# Minibinder variants against a HicA family toxin

The starting design was a 69-residue helical minibinder set against a bacterial HicA family toxin from a type II toxin-antitoxin system. Every structure and binding outcome described here was predicted by computer, and none was measured.

Target sequence: MPVTYDQFRQVLRKLGYELVRSRKHETWRLKLPDGTERTVRVSHQHGRDIPPPIFAEMLRQAGMTRDEFERWRRDP

Starting design: MTEKEGLKFLKATLANLKKAAKMGVPMKEIWREYDNAIKILYKKLSSEEVADIVSKVAQDYQELWDANR

Predicted complex (target, then binder):
Amino acid sequence: MPVTYDQFRQVLRKLGYELVRSRKHETWRLKLPDGTERTVRVSHQHGRDIPPPIFAEMLRQAGMTRDEFERWRRDP
Amino acid sequence: MTEKEGLKFLKATLANLKKAAKMGVPMKEIWREYDNAIKILYKKLSSEEVADIVSKVAQDYQELWDANR
Repeated sequence: MPVTYDQFRQVLRKLGYELVRSRKHETWRLKLPDGTERTVRVSHQHGRDIPPPIFAEMLRQAGMTRDEFERWRRDP
Repeated sequence: MTEKEGLKFLKATLANLKKAAKMGVPMKEIWREYDNAIKILYKKLSSEEVADIVSKVAQDYQELWDANR
């Protein structure tokens, strides 16, 4: 089942990411307990499926495997 | 490789993949080749530079993907 941009955003929210910039794309940021930060760039797409190579790149930016993403996606 | 050169590389790759789609190449092969191009960028640029490049080309790839699903 394809993943939408909105579903990815929801997972980012569950992980504690905050939207910190919204210009030509969104920038989501997570501060980790060790003081480092992760950022994920998200296209301004809404209601569309994420193409597989873009999804793979977004997972890499989030530091997640597909399996981890799916577990968070299902988590209430 | 600079970020500008990487952007030009990915745009050129996509232009070629659009032609391949018109010639009937299966979409599965097209997204595999696009993903391979992104992997090449990771070998030559920082993760932040690749993220920026991919975000700038994403709309064009989205349109190709949506038109051929």

Binder helix 3 supplied most of the interface. It ran from the target's strand residue Arg41, past His25 and Gln45, to the loop carrying Arg48, Asp49 and Pro51, where the binder's terminal Arg69 also lay. Binder helix 2 rested against the target helix bearing Pro52, Pro53, Glu57 and Arg60. Each round mutated the baseline, meaning the best design so far, and was compared with it.

## Helix 3 along the target's Ser43–Pro51 loop

Round 1 made D66E, lengthening an aspartate that formed a salt bridge with target Arg48. Predicted binding was much stronger, and the mutation entered the baseline. Glu66 only grazed target Arg48 and Asp49, but binder Trp65 gained packing against target Asp49 and Ile50, and binder Ser55 gained a hydrogen bond to target His25. The benefit may have come from the way the helix settled as a whole.

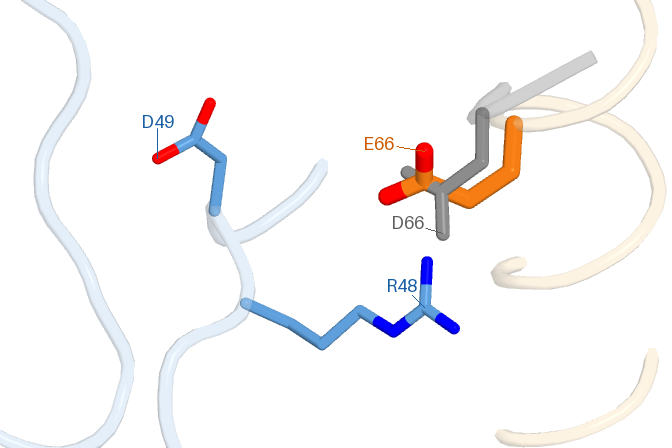
D66E beside target Arg48 and Asp49, with the old side chain in gray, the new one in orange and target residues in blue. Dashes in these pictures mark polar contacts in a single prediction; some don't hold up in repeat predictions, and the text doesn't count them.

In round 2, Q59D replaced a glutamine hydrogen-bonded to target Gln45. It was predicted to boost binding greatly and was carried forward. Asp59 bonded to both Ser43 and Gln45 of the target, suggesting that a short carboxylate suited these neighboring hydrogen-bond donors.

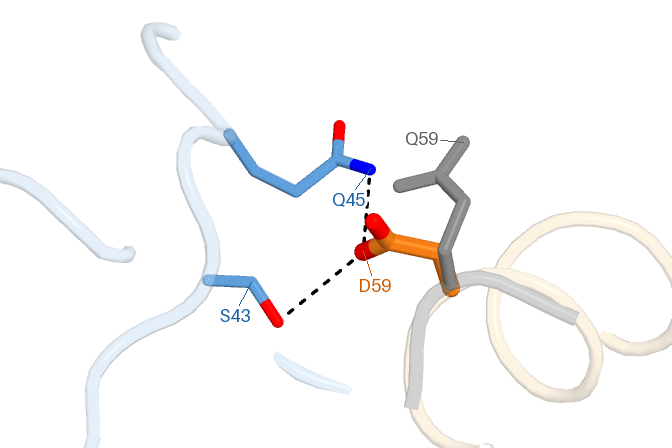
Q59D with target Ser43 and Gln45.

Round 3 tested Q62H. Binder Gln62 nestled among target Tyr5, Gln45, Arg48 and Pro51, hydrogen-bonding to Tyr5 and the backbone of Asp49. Predicted affinity was far lower. His62 kept the packing and the Tyr5 bond but lost the backbone bond, which a rigid ring probably could not make from the same position as a flexible amide.

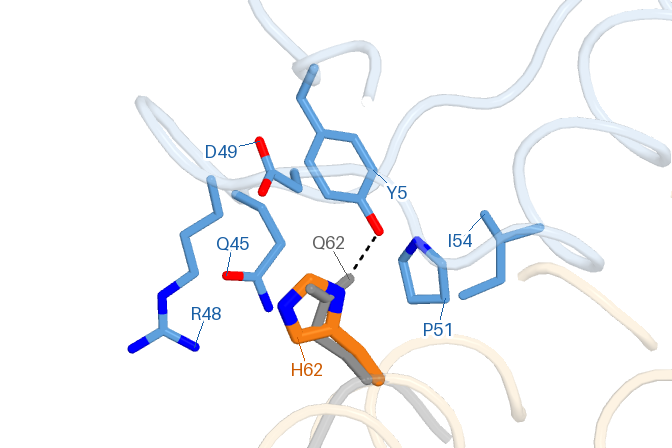
Q62H among target Tyr5, Gln45, Arg48, Asp49 and Pro51.

Round 4's R69H replaced the arginine that lay against target Asp49 and formed a salt bridge with it. The mutation was predicted to be strongly deleterious. His69 found no lasting contact, and binder Trp65 lost its packing against target Asp49 and Ile50. Histidine, shorter and mostly uncharged, seemed unable to hold this end of the binder to the loop.

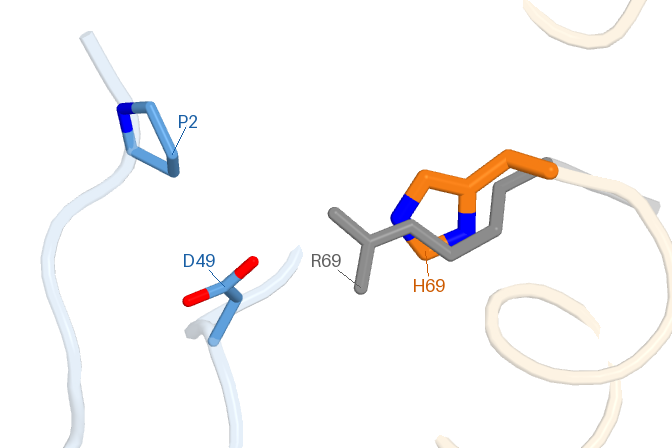
R69H with target Pro2 and Asp49.

Round 5 combined Y61F, at a tyrosine resting on target Pro51 and Pro53, with R69Y, at the partner of target Asp49. The pair was predicted to weaken binding substantially. Phe61 retained both proline contacts and added target Ile54, whereas Tyr69 had no stable partner. The missing salt bridge was the likelier cause, although neither mutation was tested alone.

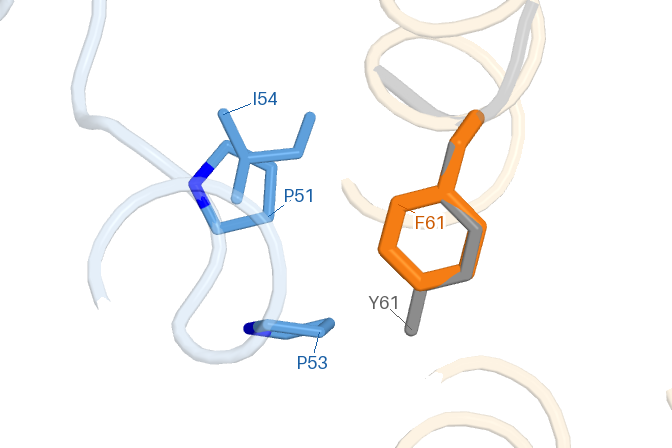
Y61F against target Pro51, Pro53 and Ile54.

In round 6, E66F changed the glutamate at the fringe of target Arg48 and Asp49. Predicted binding was much weaker. The binder could not be placed reliably on the target, so no contacts were available to explain the result. An aromatic ring may have been a poor match for this charged patch.

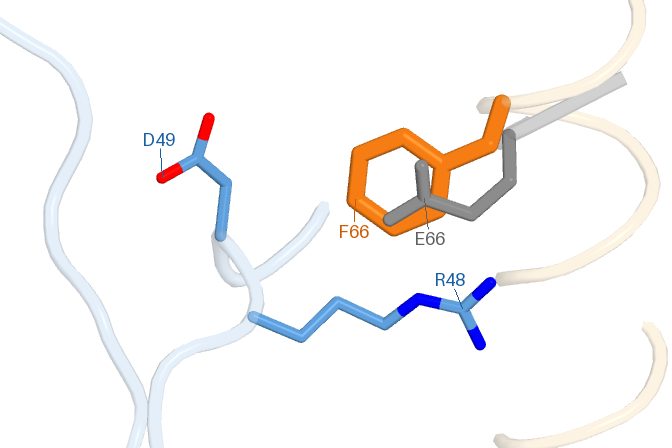
E66F near target Arg48 and Asp49.

## The helix 2–3 junction and the length of helix 3

Round 7 introduced A51R where alanine sat against target Arg41 and Gln61. The change was predicted to be neutral and was not kept. Arg51 preserved those contacts and reached target Thr39, while binder Glu48 lost its salt bridge to target Arg41. The gain and loss may have offset each other.

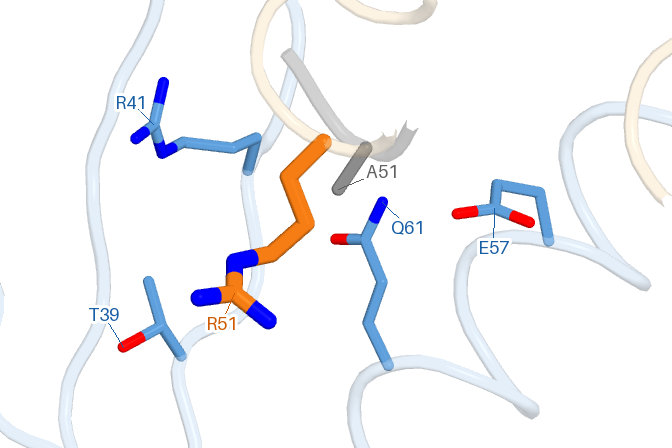
A51R with target Thr39, Arg41, Glu57 and Gln61.

Round 8 made K44H at a helix 2 lysine with no persistent target contact. Predicted affinity was essentially unchanged, and the baseline stood. His44 also stayed clear of the target, as expected for a position outside the interface.

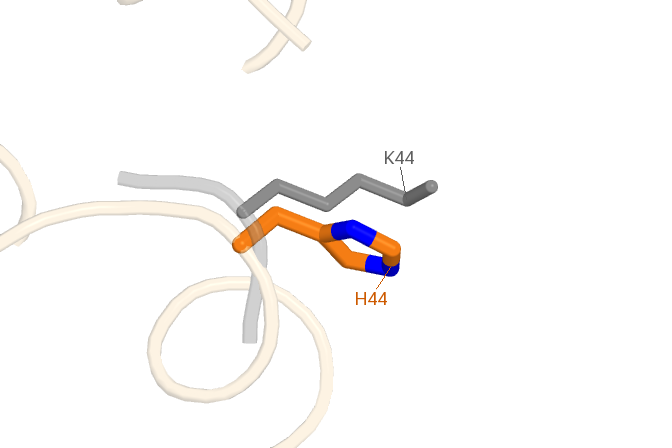
K44H, with no target residue near enough to be drawn.

In round 9, D59L replaced the aspartate bonded to target Ser43 and Gln45. This was predicted to diminish binding sharply. Leu59, whose side chain cannot hydrogen-bond, merely brushed Gln45. The ranking of aspartate over glutamine, together with the cost of leucine, suggested that polar bonding mattered here.

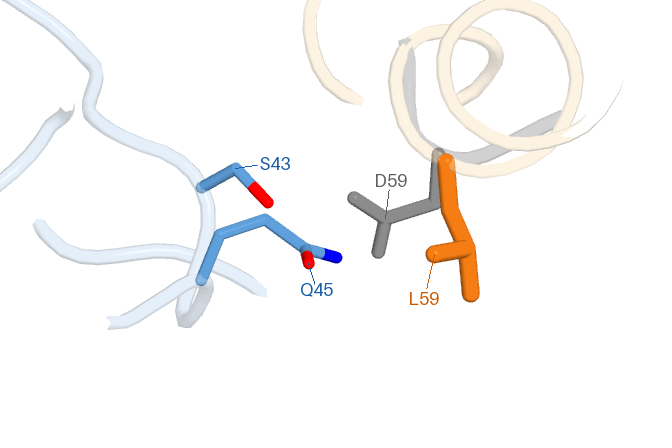
D59L with target Ser43 and Gln45.

Round 10 paired A51H, at the alanine touching target Arg41 and Gln61, with R69Y, at the arginine bridging to target Asp49. Predicted binding was far weaker. His51 kept the alanine's contacts, but Tyr69 only skimmed target Pro2. Since position 51 had tolerated arginine, the loss of Arg69 was again the more plausible cause.

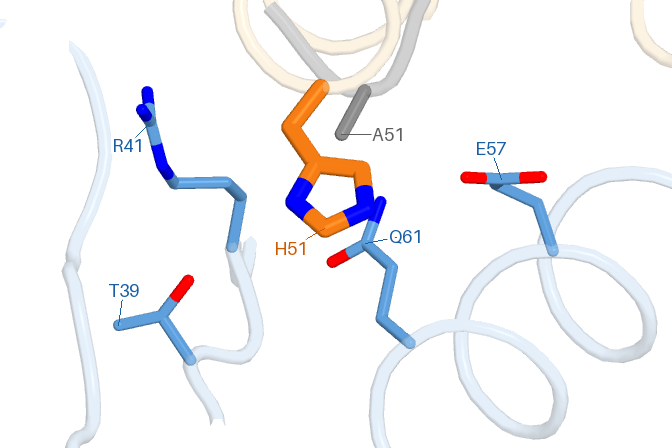
A51H with target Thr39, Arg41, Glu57 and Gln61.

Round 11 brought Y42F and E48R together. Binder Tyr42 had leaned on target Glu57 and Arg60, hydrogen-bonding to the former, and binder Glu48 had paired with target Arg41. The combination was predicted to be neutral and was set aside. Phe42 retained only the Arg60 contact, and the binder's new Arg48 scarcely met target Arg41. New hydrogen bonds from binder Ser47 to target Arg60 may have compensated.

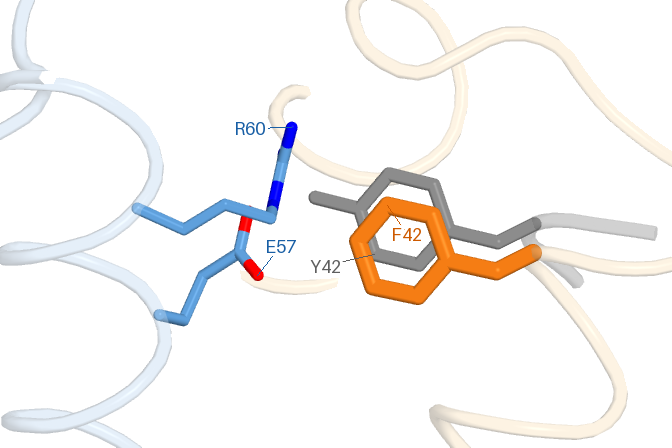
Y42F beside target Glu57 and Arg60.

In round 12, A58E enlarged an alanine that lightly touched target Ser43 and Ile54. Predicted affinity stayed about level, so alanine remained. Glu58 hydrogen-bonded to target His25 and pressed against it and Ile54. However, binder Ala51, Val54 and Ser55 each lost some packing, so the larger side chain apparently traded one set of contacts for another.

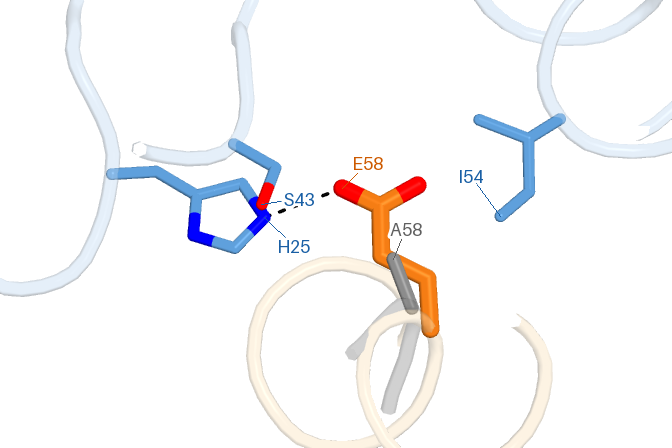
A58E with target His25, Ser43 and Ile54.

## The Tyr5 site, the loop and the proline patch

Round 13 combined Q62S and E63V. Binder Gln62 had linked target Tyr5 to the Asp49 backbone, and binder Glu63 had formed a salt bridge with target Arg48. Together the mutations were predicted to be strongly deleterious. Ser62 hardly reached target Tyr5, Pro51 and Ile54, and Val63 made no consistent contact. Serine was probably too short for the site, but either loss could have contributed.

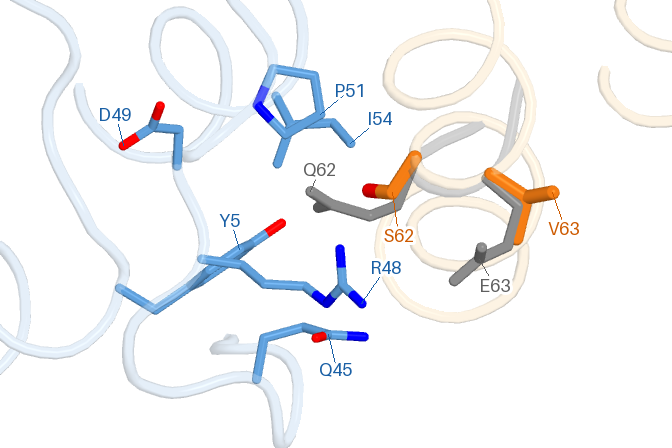
Q62S and E63V near target Tyr5, Gln45, Arg48, Asp49 and Pro51.

Round 14 tested W31E, at a tryptophan lying on target Pro52 and Pro53, alongside E48W, at the partner of target Arg41. Predicted binding was about the same, and neither was retained. Glu31 still touched both prolines, while Trp48 lay against target Thr39 and the salt bridge was gone. Neither the large ring at 31 nor the acid at 48 appeared essential.

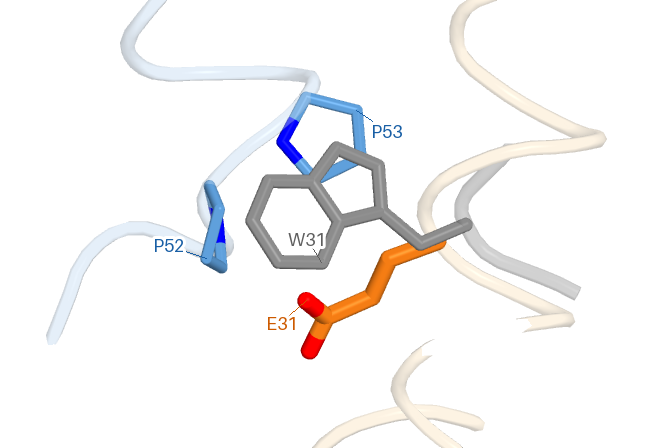
W31E against target Pro52 and Pro53.

In round 15, R69N put a neutral amide in place of the arginine paired with target Asp49. Predicted affinity was much lower. Asn69 did not stay in contact with the target, and a new salt bridge from binder Glu66 to target Arg48 did not make up the difference. Polarity alone seemed insufficient without arginine's reach and charge.

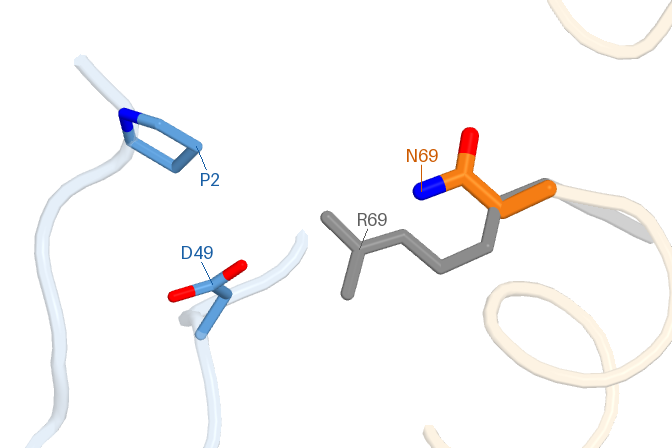
R69N with target Pro2 and Asp49.

Round 16 made Q62D and R69H, altering the residues that held the backbone and side chain of target Asp49, respectively. The pair was predicted to weaken binding severely. No dependable binding arrangement emerged, leaving no contacts to interpret, though R69H had already been costly alone.

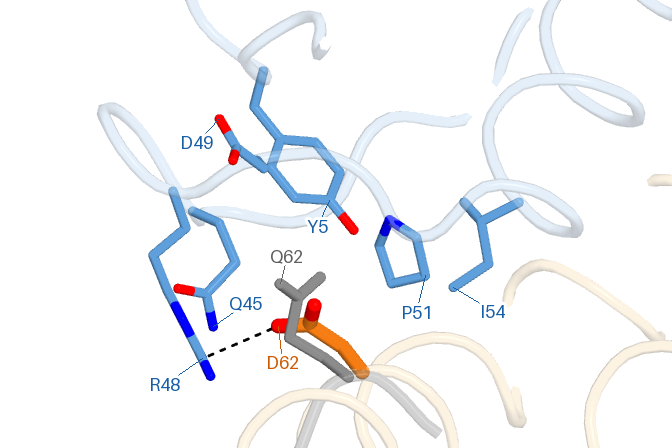
Q62D among target Tyr5, Gln45, Arg48, Asp49 and Pro51.

Round 17 swapped charges through E66R and R69E, at the glutamate near target Arg48 and the arginine paired with target Asp49. The swap was predicted to diminish binding greatly. Arg66 lay against the like-charged target Arg48, which lost its salt bridge to binder Glu63, and Glu69 had no regular partner. Charge repulsion at either position or both was a reasonable explanation.

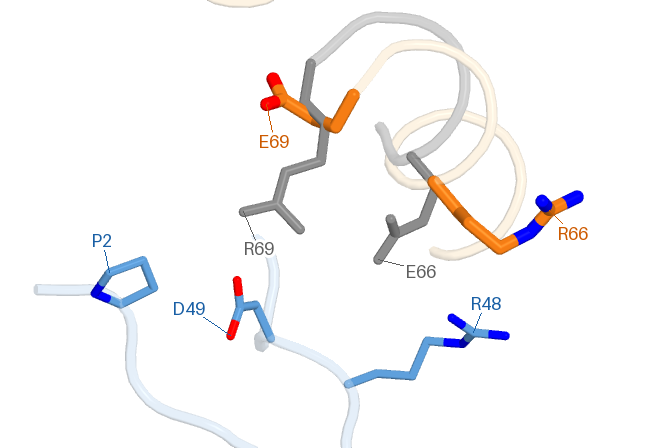
E66R and R69E with target Pro2, Arg48 and Asp49.

Round 18's Q62F replaced the glutamine bonded to target Tyr5 and the Asp49 backbone. Predicted binding was far weaker. Phe62 kept the same packing partners but made neither hydrogen bond, and binder Asp59 and Glu63 lost their links to target Gln45 and Arg48, respectively. As with histidine, filling the site seemed no substitute for the amide's bonding.

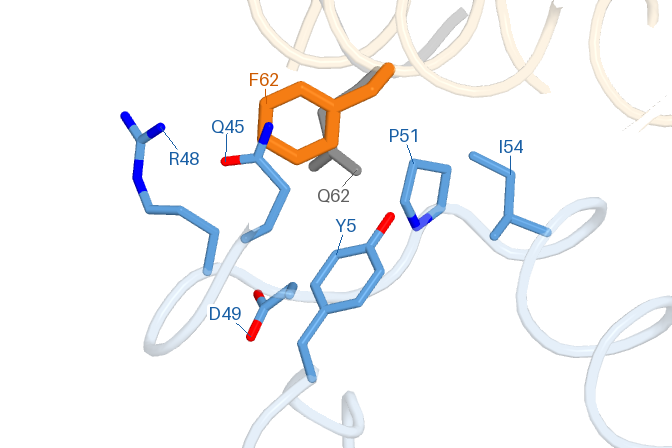
Q62F among target Tyr5, Gln45, Arg48, Asp49 and Pro51.

Round 19 combined W31D, at the tryptophan on target Pro52 and Pro53, with K39L, at a lysine with no settled target contact. The pair was predicted to be beneficial and joined the baseline. Asp31 still touched both prolines, and Leu39 rested against target Arg60, which also formed a salt bridge with binder Asp35. Leucine may have suited the arginine's aliphatic stem while removing a nearby positive charge, but neither mutation was isolated. The Asp35 bridge had also appeared in neutral and deleterious variants, so it was unlikely to be the whole explanation.

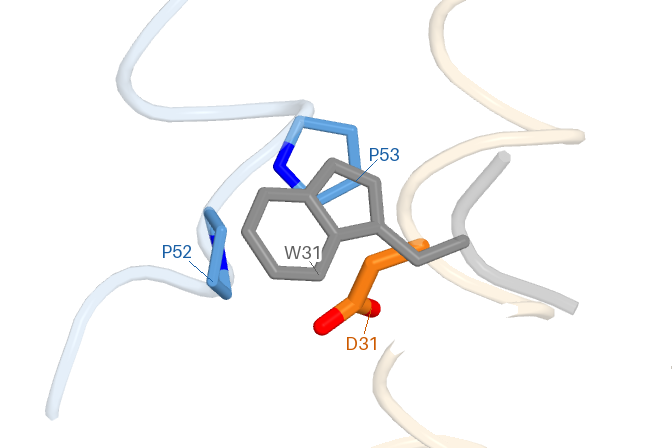
W31D against target Pro52 and Pro53.

## The interface as a whole

The best design overall carried W31D, K39L, Q59D and D66E. Its predicted affinity was far higher than that of the starting design, and its interface was modelled with confidence.

Final design: MTEKEGLKFLKATLANLKKAAKMGVPMKEIDREYDNAILILYKKLSSEEVADIVSKVADDYQELWEANR

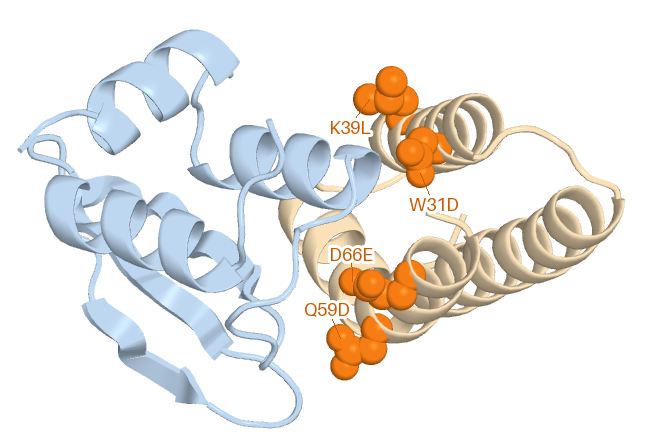
The final complex, with the target in pale blue, the binder in pale orange and side chains that differ from the start as orange spheres.

The predictions favored a binder that met the target's Ser43–Pro51 loop with well-matched polar side chains. These were glutamine at 62 to bond with target Tyr5 and the Asp49 backbone, arginine at 69 to pair with target Asp49, aspartate at 59 beside target Ser43, and glutamate at 66 near target Arg48. Binder Tyr34, Tyr61 and Trp65 covered the target's prolines, although none was varied alone. On helix 2, aspartate at 31 and leucine at 39 were favored as a pair.

Binder positions 42, 44, 48, 51 and 58 accepted substitutions, some only tested in pairs, with little predicted effect. The changes to avoid were hydrophobic residues at 59 or 66, rings or shorter side chains at 62, reversed charges facing target Arg48 and Asp49, and every replacement tried for the binder's Arg69.